# Fitting a minibinder to a DNA polymerase beta domain

A tyrosine sits partway along a helix, offering a partner both an aromatic ring to lean on and a hydroxyl for hydrogen bonding. It belongs to our target, a DNA polymerase beta domain protein region from Bacillaceae.

Here is the target sequence: MLTSALQQRIIDVLTTKLSPWVIYLFGSYAQGSERPDSDLDLAVAAERTLEPYTLFMTGQEIASLTGKEVDLVDLKAASTVFQVQIISTGQVIYCTNENRRLQYEATVLKMYARLNEERKAILDGIKERGSIYDT

And here is the 90-residue binder we start from: DDDDEEEIRRLLFLALKAIVAFIEDLNLSFSDDDDEDSEAAEELREEIEEEPASVLSLLERRLEAAPGDPELEAEYEKVKAAFEAFRARR

Predicted complex (target, then binder):
Amino acid sequence: MLTSALQQRIIDVLTTKLSPWVIYLFGSYAQGSERPDSDLDLAVAAERTLEPYTLFMTGQEIASLTGKEVDLVDLKAASTVFQVQIISTGQVIYCTNENRRLQYEATVLKMYARLNEERKAILDGIKERGSIYDT
Amino acid sequence: DDDDEEEIRRLLFLALKAIVAFIEDLNLSFSDDDDEDSEAAEELREEIEEEPASVLSLLERRLEAAPGDPELEAEYEKVKAAFEAFRARR
């Protein structure tokens, strides 16, 4: 479990470097199942495009600060399924607008529902091929 | 404000109904063990088997934030039941 002081230092680095409107802590640290060698998993969303190099270097700064390996995720670049996992199992540690966050999370669920409509078409195709051959 | 909350609730409700319908279709699609399920179908099942816990956790968090919403509670229970049936097959 992160101390309040260490968590605030992490937030300060992220807000200074990336200007996010929301930060999630996820993975074992958010669930309270972390081990001493567990990665520190963080996800952010910002208004501007986050360059991969900036994201990597910011993660390295937090790694130096905490003594932990850091996985820093840009939510805009994450798959729909990964976004669902992050928002559902994570802890919000920084947010500038709660209504925006709730709307974002509902939108991710809508995106997940749309993905599943596409998956249904695949399943329907499998069923149709099986039915044709059985006859 | 109240308009924002109502729109968020509507989006959640629509998404939940679509997710329930999809899971129920999955349960029907994978009910026959000796079907000629292709490698693609099994890969799809494996991809989505872990997702129910994430969706249920998000819904539980939303229900805690919006107490006394029986329509959302009913949809949560439908999602939960559908996922439990899906996972019980393997």
């Amino acid at each position: 479990m992160l101390t309040s002081a260490l968590q605030q230092r992490i937030i300060d680095v992220l807000t200074t470097k990336l200007s996010p409107w929301v930060i999630y802590l996820f993975g074992s640290y958010a669930q309270g199942s972390e081990r001493p060698d567990s990665d520190l998993d963080l996800a952010v969303a910002a208004e501007r495009t986050l360059e991969p190099y900036t994201l990597f270097m910011t993660g390295q700064e937090i790694a130096s600060l905490t003594g932990k390996e850091v996985d820093l995720v840009d939510l805009k670049a994450a798959s729909t399924v990964f976004q669902v996992q992050i928002i559902s199992t994570g802890q919000v540690i920084y947010c500038t607008n709660e209504n925006r966050r709730l709307q974002y999370e509902a939108t991710v669920l809508k995106m997940y529902a749309r993905l599943n409509e596409e998956r249904k078409a695949i399943l329907d195709g499998i069923k149709e091929r099986g039915s044709i051959y059985d006859t | 404000d109240d308009d924002d909350e109502e729109e968020i609730r509507r989006l959640l409700f629509l998404a939940l109904k679509a997710i329930v319908a999809f899971i129920e279709d999955l349960n029907l699609s994978f009910s026959d063990d000796d079907d000629e399920d292709s490698e693609a179908a099994e890969e799809l099942r494996e991809e989505i088997e872990e997702e129910p816990a994430s969706v249920l956790s998000l819904l539980e968090r939303r229900l805690e934030a919006a107490p006394g919403d029986p329509e959302l509670e009913a949809e949560y229970e439908k999602v939960k039941a559908a996922f439990e049936a899906f996972r019980a097959r393997r």

Everything I say about structures and binding comes from computer prediction, with nothing measured at the bench. Each design makes several edits to the best binder so far, which I call the reference. Edited residues are always the binder's.

## The binder's two contact helices

Our first design changes Ile19 to Phe and Leu26 to Gln in helix 1, with Leu44 to Met and Glu51 to Ile in helix 2. The combination is expected to hurt. Neither it nor the starting binder has a reliable position on the target, so no contacts can tell us why.

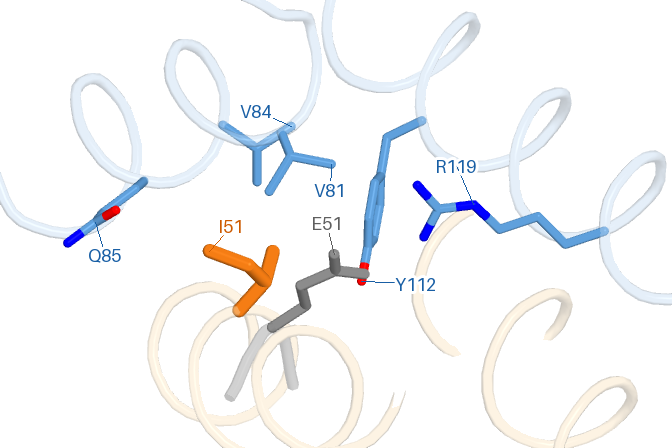
Glu51 to Ile near target Val81, Tyr112 and Arg119, with the old side chain gray, the new one orange and target residues blue. Dashes in these pictures mark polar contacts in a single prediction; the discussion ignores those that don't recur across predictions.

Next come Ala21 to Gly in helix 1, and Ser54 to Ala and Val55 to Ala in helix 2. These edits are predicted to be harmful. The placement stays uncertain, and I can only suggest that glycine loosens its helix or that smaller side chains offer less packing surface.

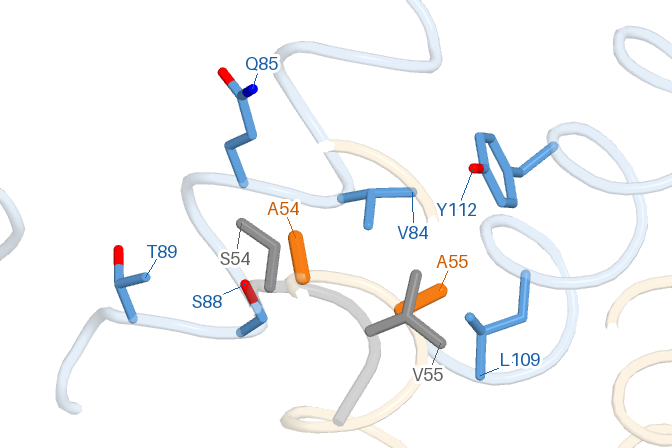
Ser54 to Ala and Val55 to Ala, with target Val84, Gln85 and Tyr112.

What about Glu36 to Pro in a loop, plus Leu44 to Ala and Arg61 to Gln in helix 2? This is also expected to hurt. Two charges and some hydrophobic bulk go, but there is still no dependable complex to interpret.

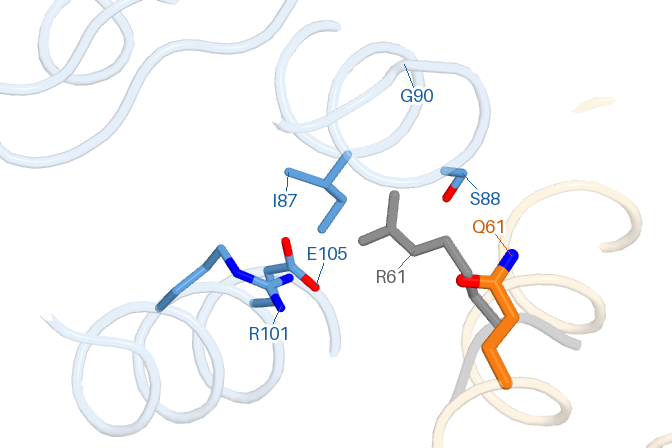
Arg61 to Gln beside target Ile87, Arg101 and Glu105.

Now take Asp1 to Phe at the tip of the chain, with Ile19 to Lys, Ser54 to Leu and Val55 to Phe in the helices. The set is predicted to be harmful. Adding large hydrophobic groups leaves the docking unresolved, and the starting binder remains our reference.

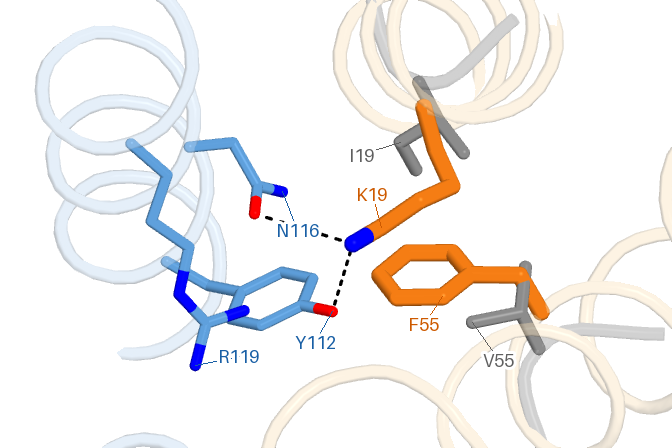
Ile19 to Lys and Val55 to Phe near target Tyr112, Asn116 and Arg119, with the old binder laid onto the new pose.

## Along the target helix from Leu102 to Arg119

The next design changes Arg10 to Glu and Leu14 to Glu in helix 1, and Leu59 to Ile in helix 2. The modelled interface improves greatly. A binder with no settled position now has one: Glu14 forms a salt bridge with target Lys110, and Ile59 rests against target Leu109. Glu10 makes no lasting contact. Charge pairing and hydrophobic fit may together locate the helices, though I cannot separate their effects. We carry all three edits forward.

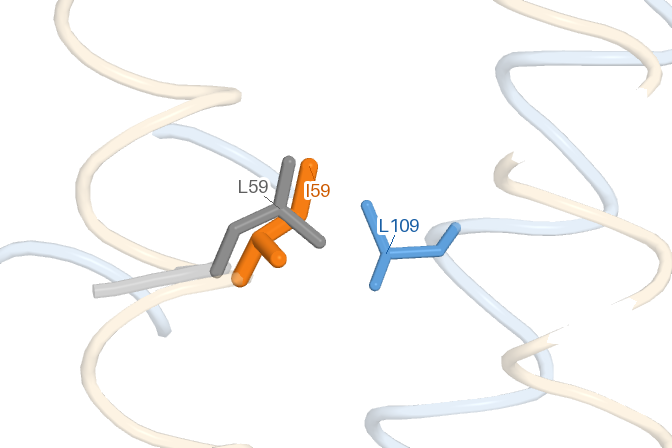
Leu59 to Ile next to target Leu109.

From there we try Leu11 to Ile and Leu26 to Ala in helix 1, with Glu51 to Asp in helix 2. The modelled interface deteriorates. Glu51 lies against target Val81 and Tyr112, hydrogen bonds to that tyrosine and pairs with target Arg119. Aspartate, one carbon shorter, keeps all of this except Val81. Ile11 meets target Ala106 and Lys110, and Ala26 still touches target Leu123, but binder Glu14 loses its salt bridge. New contacts from binder Asp25 and Ser29 apparently fail to compensate.

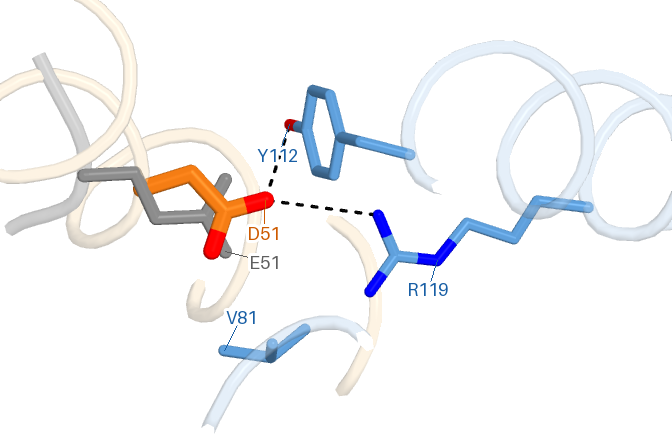
Glu51 to Asp among target Val81, Tyr112 and Arg119.

Consider Phe22 to Pro in helix 1, with Ile48 to Glu and Glu51 to Met in helix 2. This is expected to hurt badly, and the binder can no longer be placed reliably. In the reference, all three residues touch target Arg119, while Phe22 also covers target Asn116 and Lys120. Methionine cannot replace a salt bridge, and proline both removes the ring and tends to break helices. Either could be responsible.

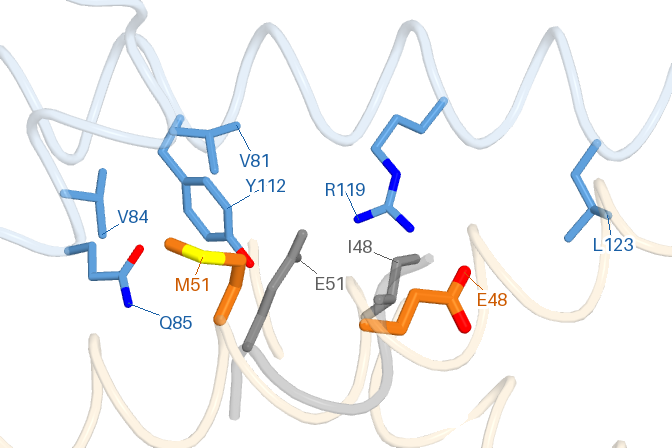
Glu51 to Met and Ile48 to Glu, with target Val81, Tyr112, Arg119 and Leu123.

Now we change Val20 to Thr in helix 1, and Pro52 to Ala and Arg62 to Val in helix 2. Together they are predicted to be helpful. Where Arg62 leans on target Leu102, Val62 meets target Glu105. Its neighbour Arg61 gives up a hydrogen bond to the backbone of target Ser88, gaining contact with target Ile87 and a salt bridge to Glu105. Positions 20 and 52 have no steady target partner, although replacing proline may steady helix 2. This becomes the reference.

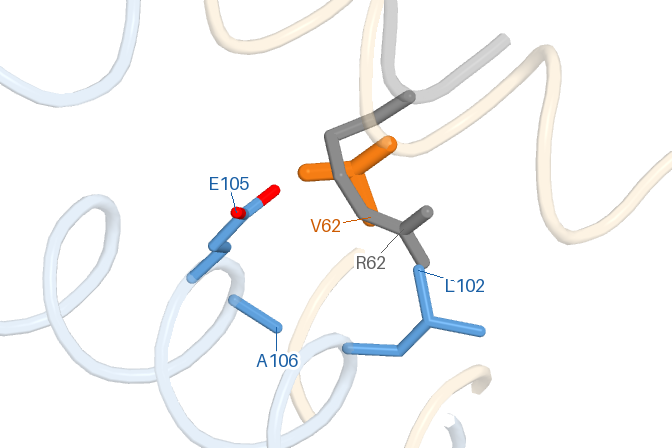
Arg62 to Val beside target Leu102, Glu105 and Ala106.

## The hydrophobic surface around target Leu109

Within helix 1, we make Glu7 to Asp, Leu12 to Met and Ala15 to Met. The modelled interface deteriorates sharply. Position 12 shifts from target Ala106 to Leu109, while Met15 touches the same target residues as the alanine, Leu109 and Lys110. Binder Glu14 loses its salt bridge, and binder Ile8 leaves target Leu102. Perhaps the methionines wedge apart helices that need to sit close.

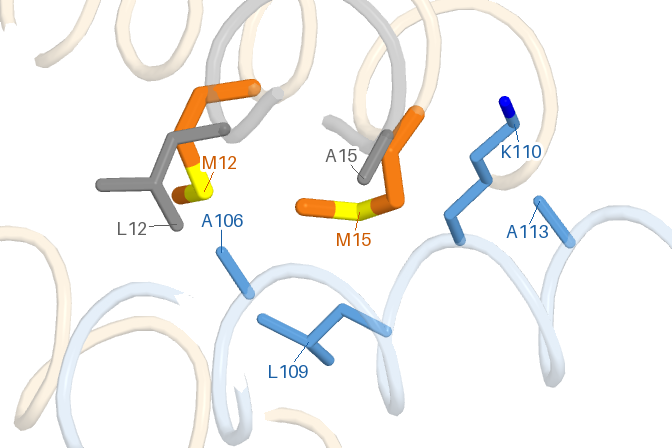
Ala15 to Met and Leu12 to Met, with target Ala106, Leu109 and Lys110.

Suppose we combine Glu7 to Phe in helix 1 with Ile48 to Lys and Leu58 to Lys in helix 2. That is predicted to be very harmful, leaving no trustworthy docking. Leu58 normally nestles among target Val84, Ile87, Ser88 and Leu109, a largely nonpolar patch where a charge is probably costly. Lys48 may also be repelled by target Arg119.

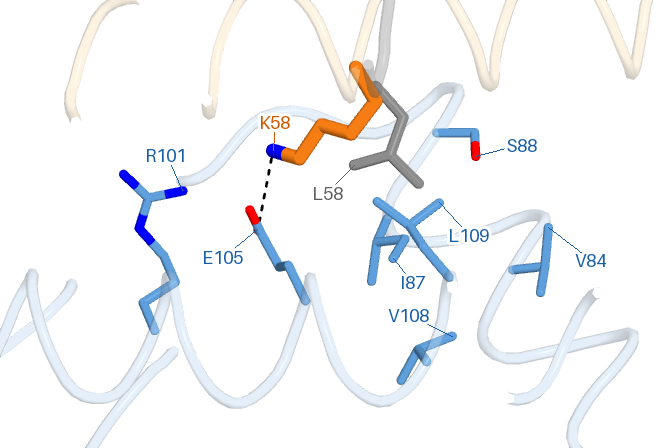
Leu58 to Lys amid target Val84, Ile87, Ser88 and Leu109.

Back on helix 1, Ile8 to Val, Leu12 to Pro and Ser29 to Trp are expected to hurt severely. In the reference, Ile8 contacts target Leu102 and Gln103, and Leu12 sits on target Ala106. Now the whole arrangement is uncertain. I suspect the proline, which lacks the backbone hydrogen a helix needs, but it is not tested alone.

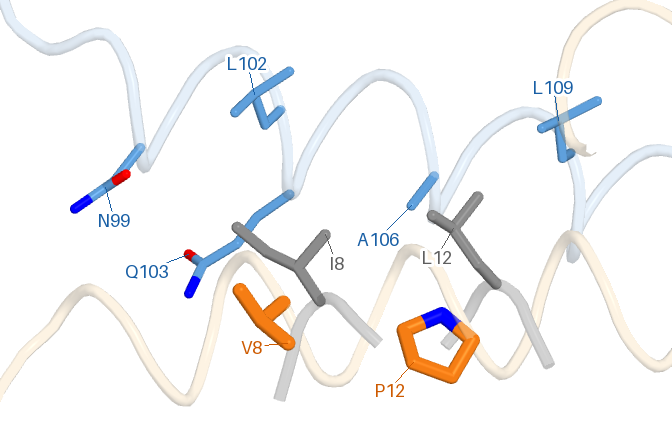
Ile8 to Val and Leu12 to Pro near target Leu102, Gln103 and Ala106, with the variant laid onto the reference's pose.

Our next design has Ile8 to Leu in helix 1, plus Val55 to Met and Val62 to Phe in helix 2. The modelled interface deteriorates a great deal. Leu8 keeps the old partners, and the larger residues reach further, Met55 to target Val84 and Leu109, Phe62 to target Leu102. Yet binder Leu58 loses Val84 and binder Ile59 loses Leu109. The added bulk seems to displace neighbours that already fit.

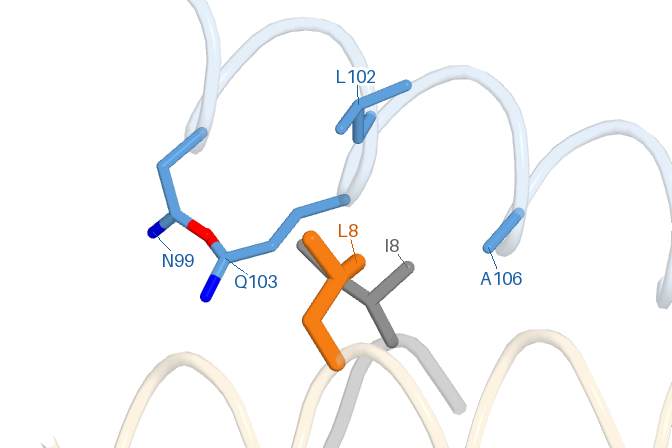
Ile8 to Leu alongside target Leu102 and Gln103.

Then we have Asp4 to Glu in helix 1, Glu36 to Pro in the loop, and Glu47 to Asp and Val55 to Gly in helix 2. These are predicted to be highly harmful. Contacts at positions 4 and 36 are unchanged, but the shorter Asp47 drops the salt bridge to target Arg119. Gly55 only grazes target Tyr112, where valine makes firm contact, and binder Glu51 also stops packing against that ring. Lost reach and a looser helix are plausible causes.

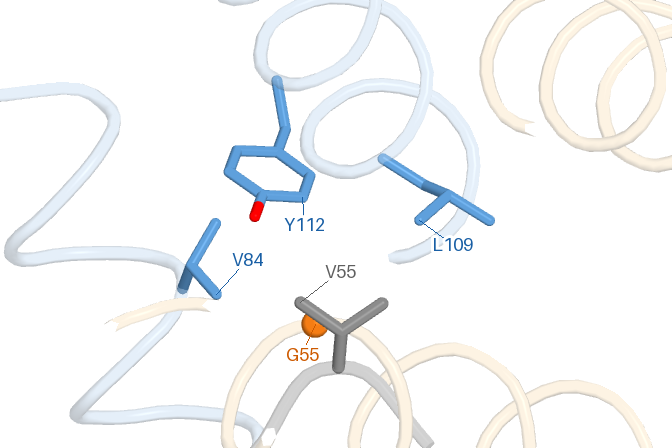
Val55 to Gly facing target Val84, Leu109 and Tyr112.

## The flanks near target Leu123 and Ser88

Take Ser29 to Phe in helix 1, Glu36 to Pro in the loop and Ala40 to Glu in helix 2. They are expected to hurt substantially, and the binder loses its defined position. In the reference, Ser29 merely brushes target Lys120 and Lys127, Ala40 brushes target Leu123, and Glu36 has no steady partner. Such light contacts do not explain the result.

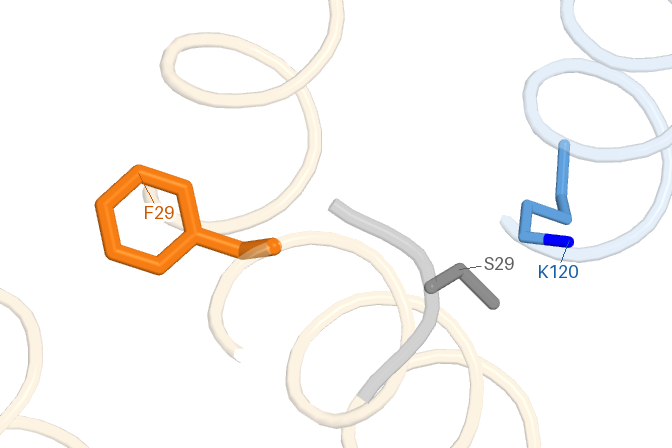
Ser29 to Phe near target Lys120, with the variant laid onto the reference's pose.

With Glu14 to Leu in helix 1, and Leu44 to Ala and Ile59 to Gly in helix 2, the modelled interface deteriorates drastically. No reliable placement survives. These edits remove the charge that pairs with target Lys110, the leucine lying along target Arg119 and the isoleucine against target Leu109. Any of those losses could matter.

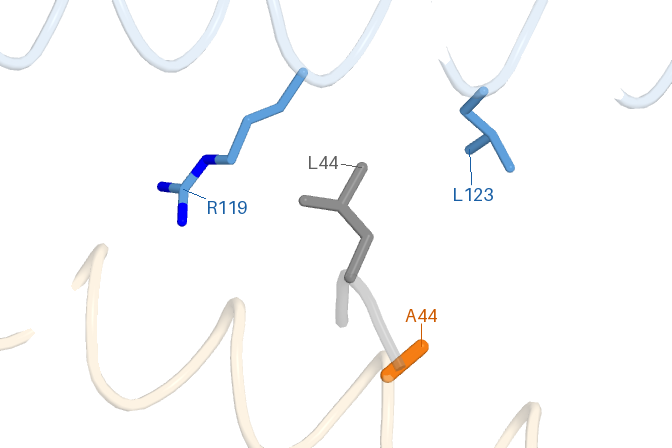
Leu44 to Ala by target Arg119 and Leu123, with the variant laid onto the reference's pose.

Another design brings Phe22 to Tyr in helix 1, Glu36 to Gln in the loop, and Ile48 to Arg and Ser54 to Thr in helix 2. It is predicted to be strongly harmful. Tyr22 keeps target Asn116 but loses Lys120, while Thr54 adds target Val84. Arg48 puts a positive charge beside target Arg119, which parts from binder Leu44 and Glu47. Repulsion is a reasonable guess, although the design with glutamate at 48 also fares badly.

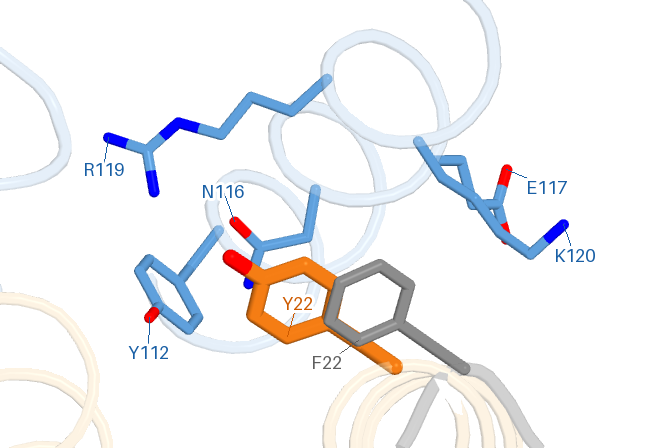
Phe22 to Tyr, with target Asn116, Arg119 and Lys120.

Now consider Ala18 to Ser and Ser29 to His in helix 1, with Ser54 to Ala and Ser57 to Arg in helix 2. This set is expected to help. Ser18 hydrogen bonds to target Glu117, which alanine's side chain cannot do, and His29 reaches target Leu123 as binder Ala41 lets go of it. Ala54 stays against target Gln85. Arg57 lies on target Ser88, replacing a hydrogen bond to its backbone, and binder Phe22 regains target Arg119. The benefit may be shared, and all four edits are kept.

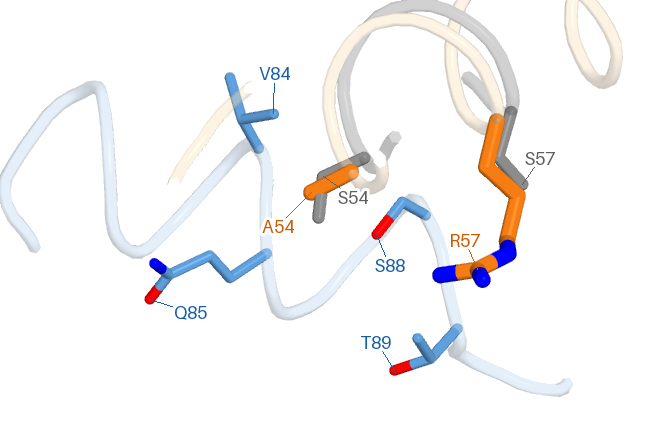
Ser54 to Ala and Ser57 to Arg beside target Gln85 and Ser88.

## What this target wants

That design is the best overall, with a confidently predicted interface and a large computed gain over the start.

Its sequence is: DDDDEEEIRELLFEALKSITAFIEDLNLHFSDDDDEDSEAAEELREEIEEEAAAVLRLIERVLEAAPGDPELEAEYEKVKAAFEAFRARR

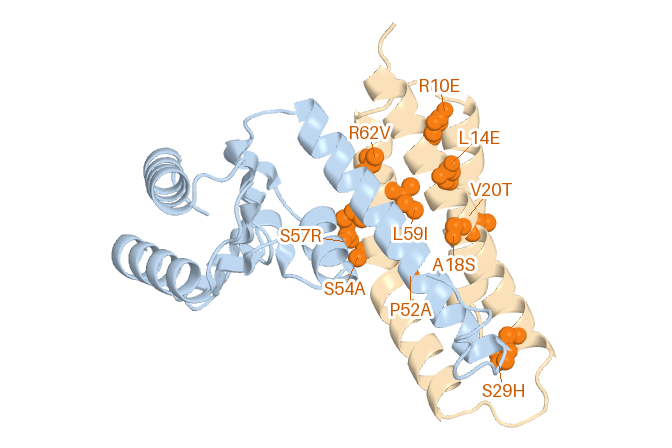
The whole final complex, with the target pale blue, the binder pale orange and side chains that differ from the start as orange spheres.

The predictions favor two intact helices presenting a closely fitted hydrophobic face. On helix 1, Ile8, Leu11, Leu12, a small Ala15 and Ile19 follow the target from Leu102 to Ala113. Phe22 spreads over target Asn116, Arg119 and Lys120, while Leu26 and His29 join Leu44 of helix 2 at target Leu123. Further along helix 2, Val55 meets target Tyr112, and Leu58, Ile59 and Val62 gather around target Leu109.

Around that face, they favor polar side chains with enough reach: binder Glu47 and Glu51 for target Arg119, with Glu51 also hydrogen bonding to our tyrosine, Tyr112. Binder Ser18, Asp25 and Arg61 pair with target Glu117, Lys120 and Glu105, respectively. Binder Glu14 arrives with the largest gain, though its salt bridge is not among the final contacts.

Because the edits come in groups, the warnings are inferences. The predictions lean against proline or glycine within the helices, charge at binder positions 48 and 58, shorter acids at 47 and 51, and extra bulk where Ala15, Val55 and Val62 already fit.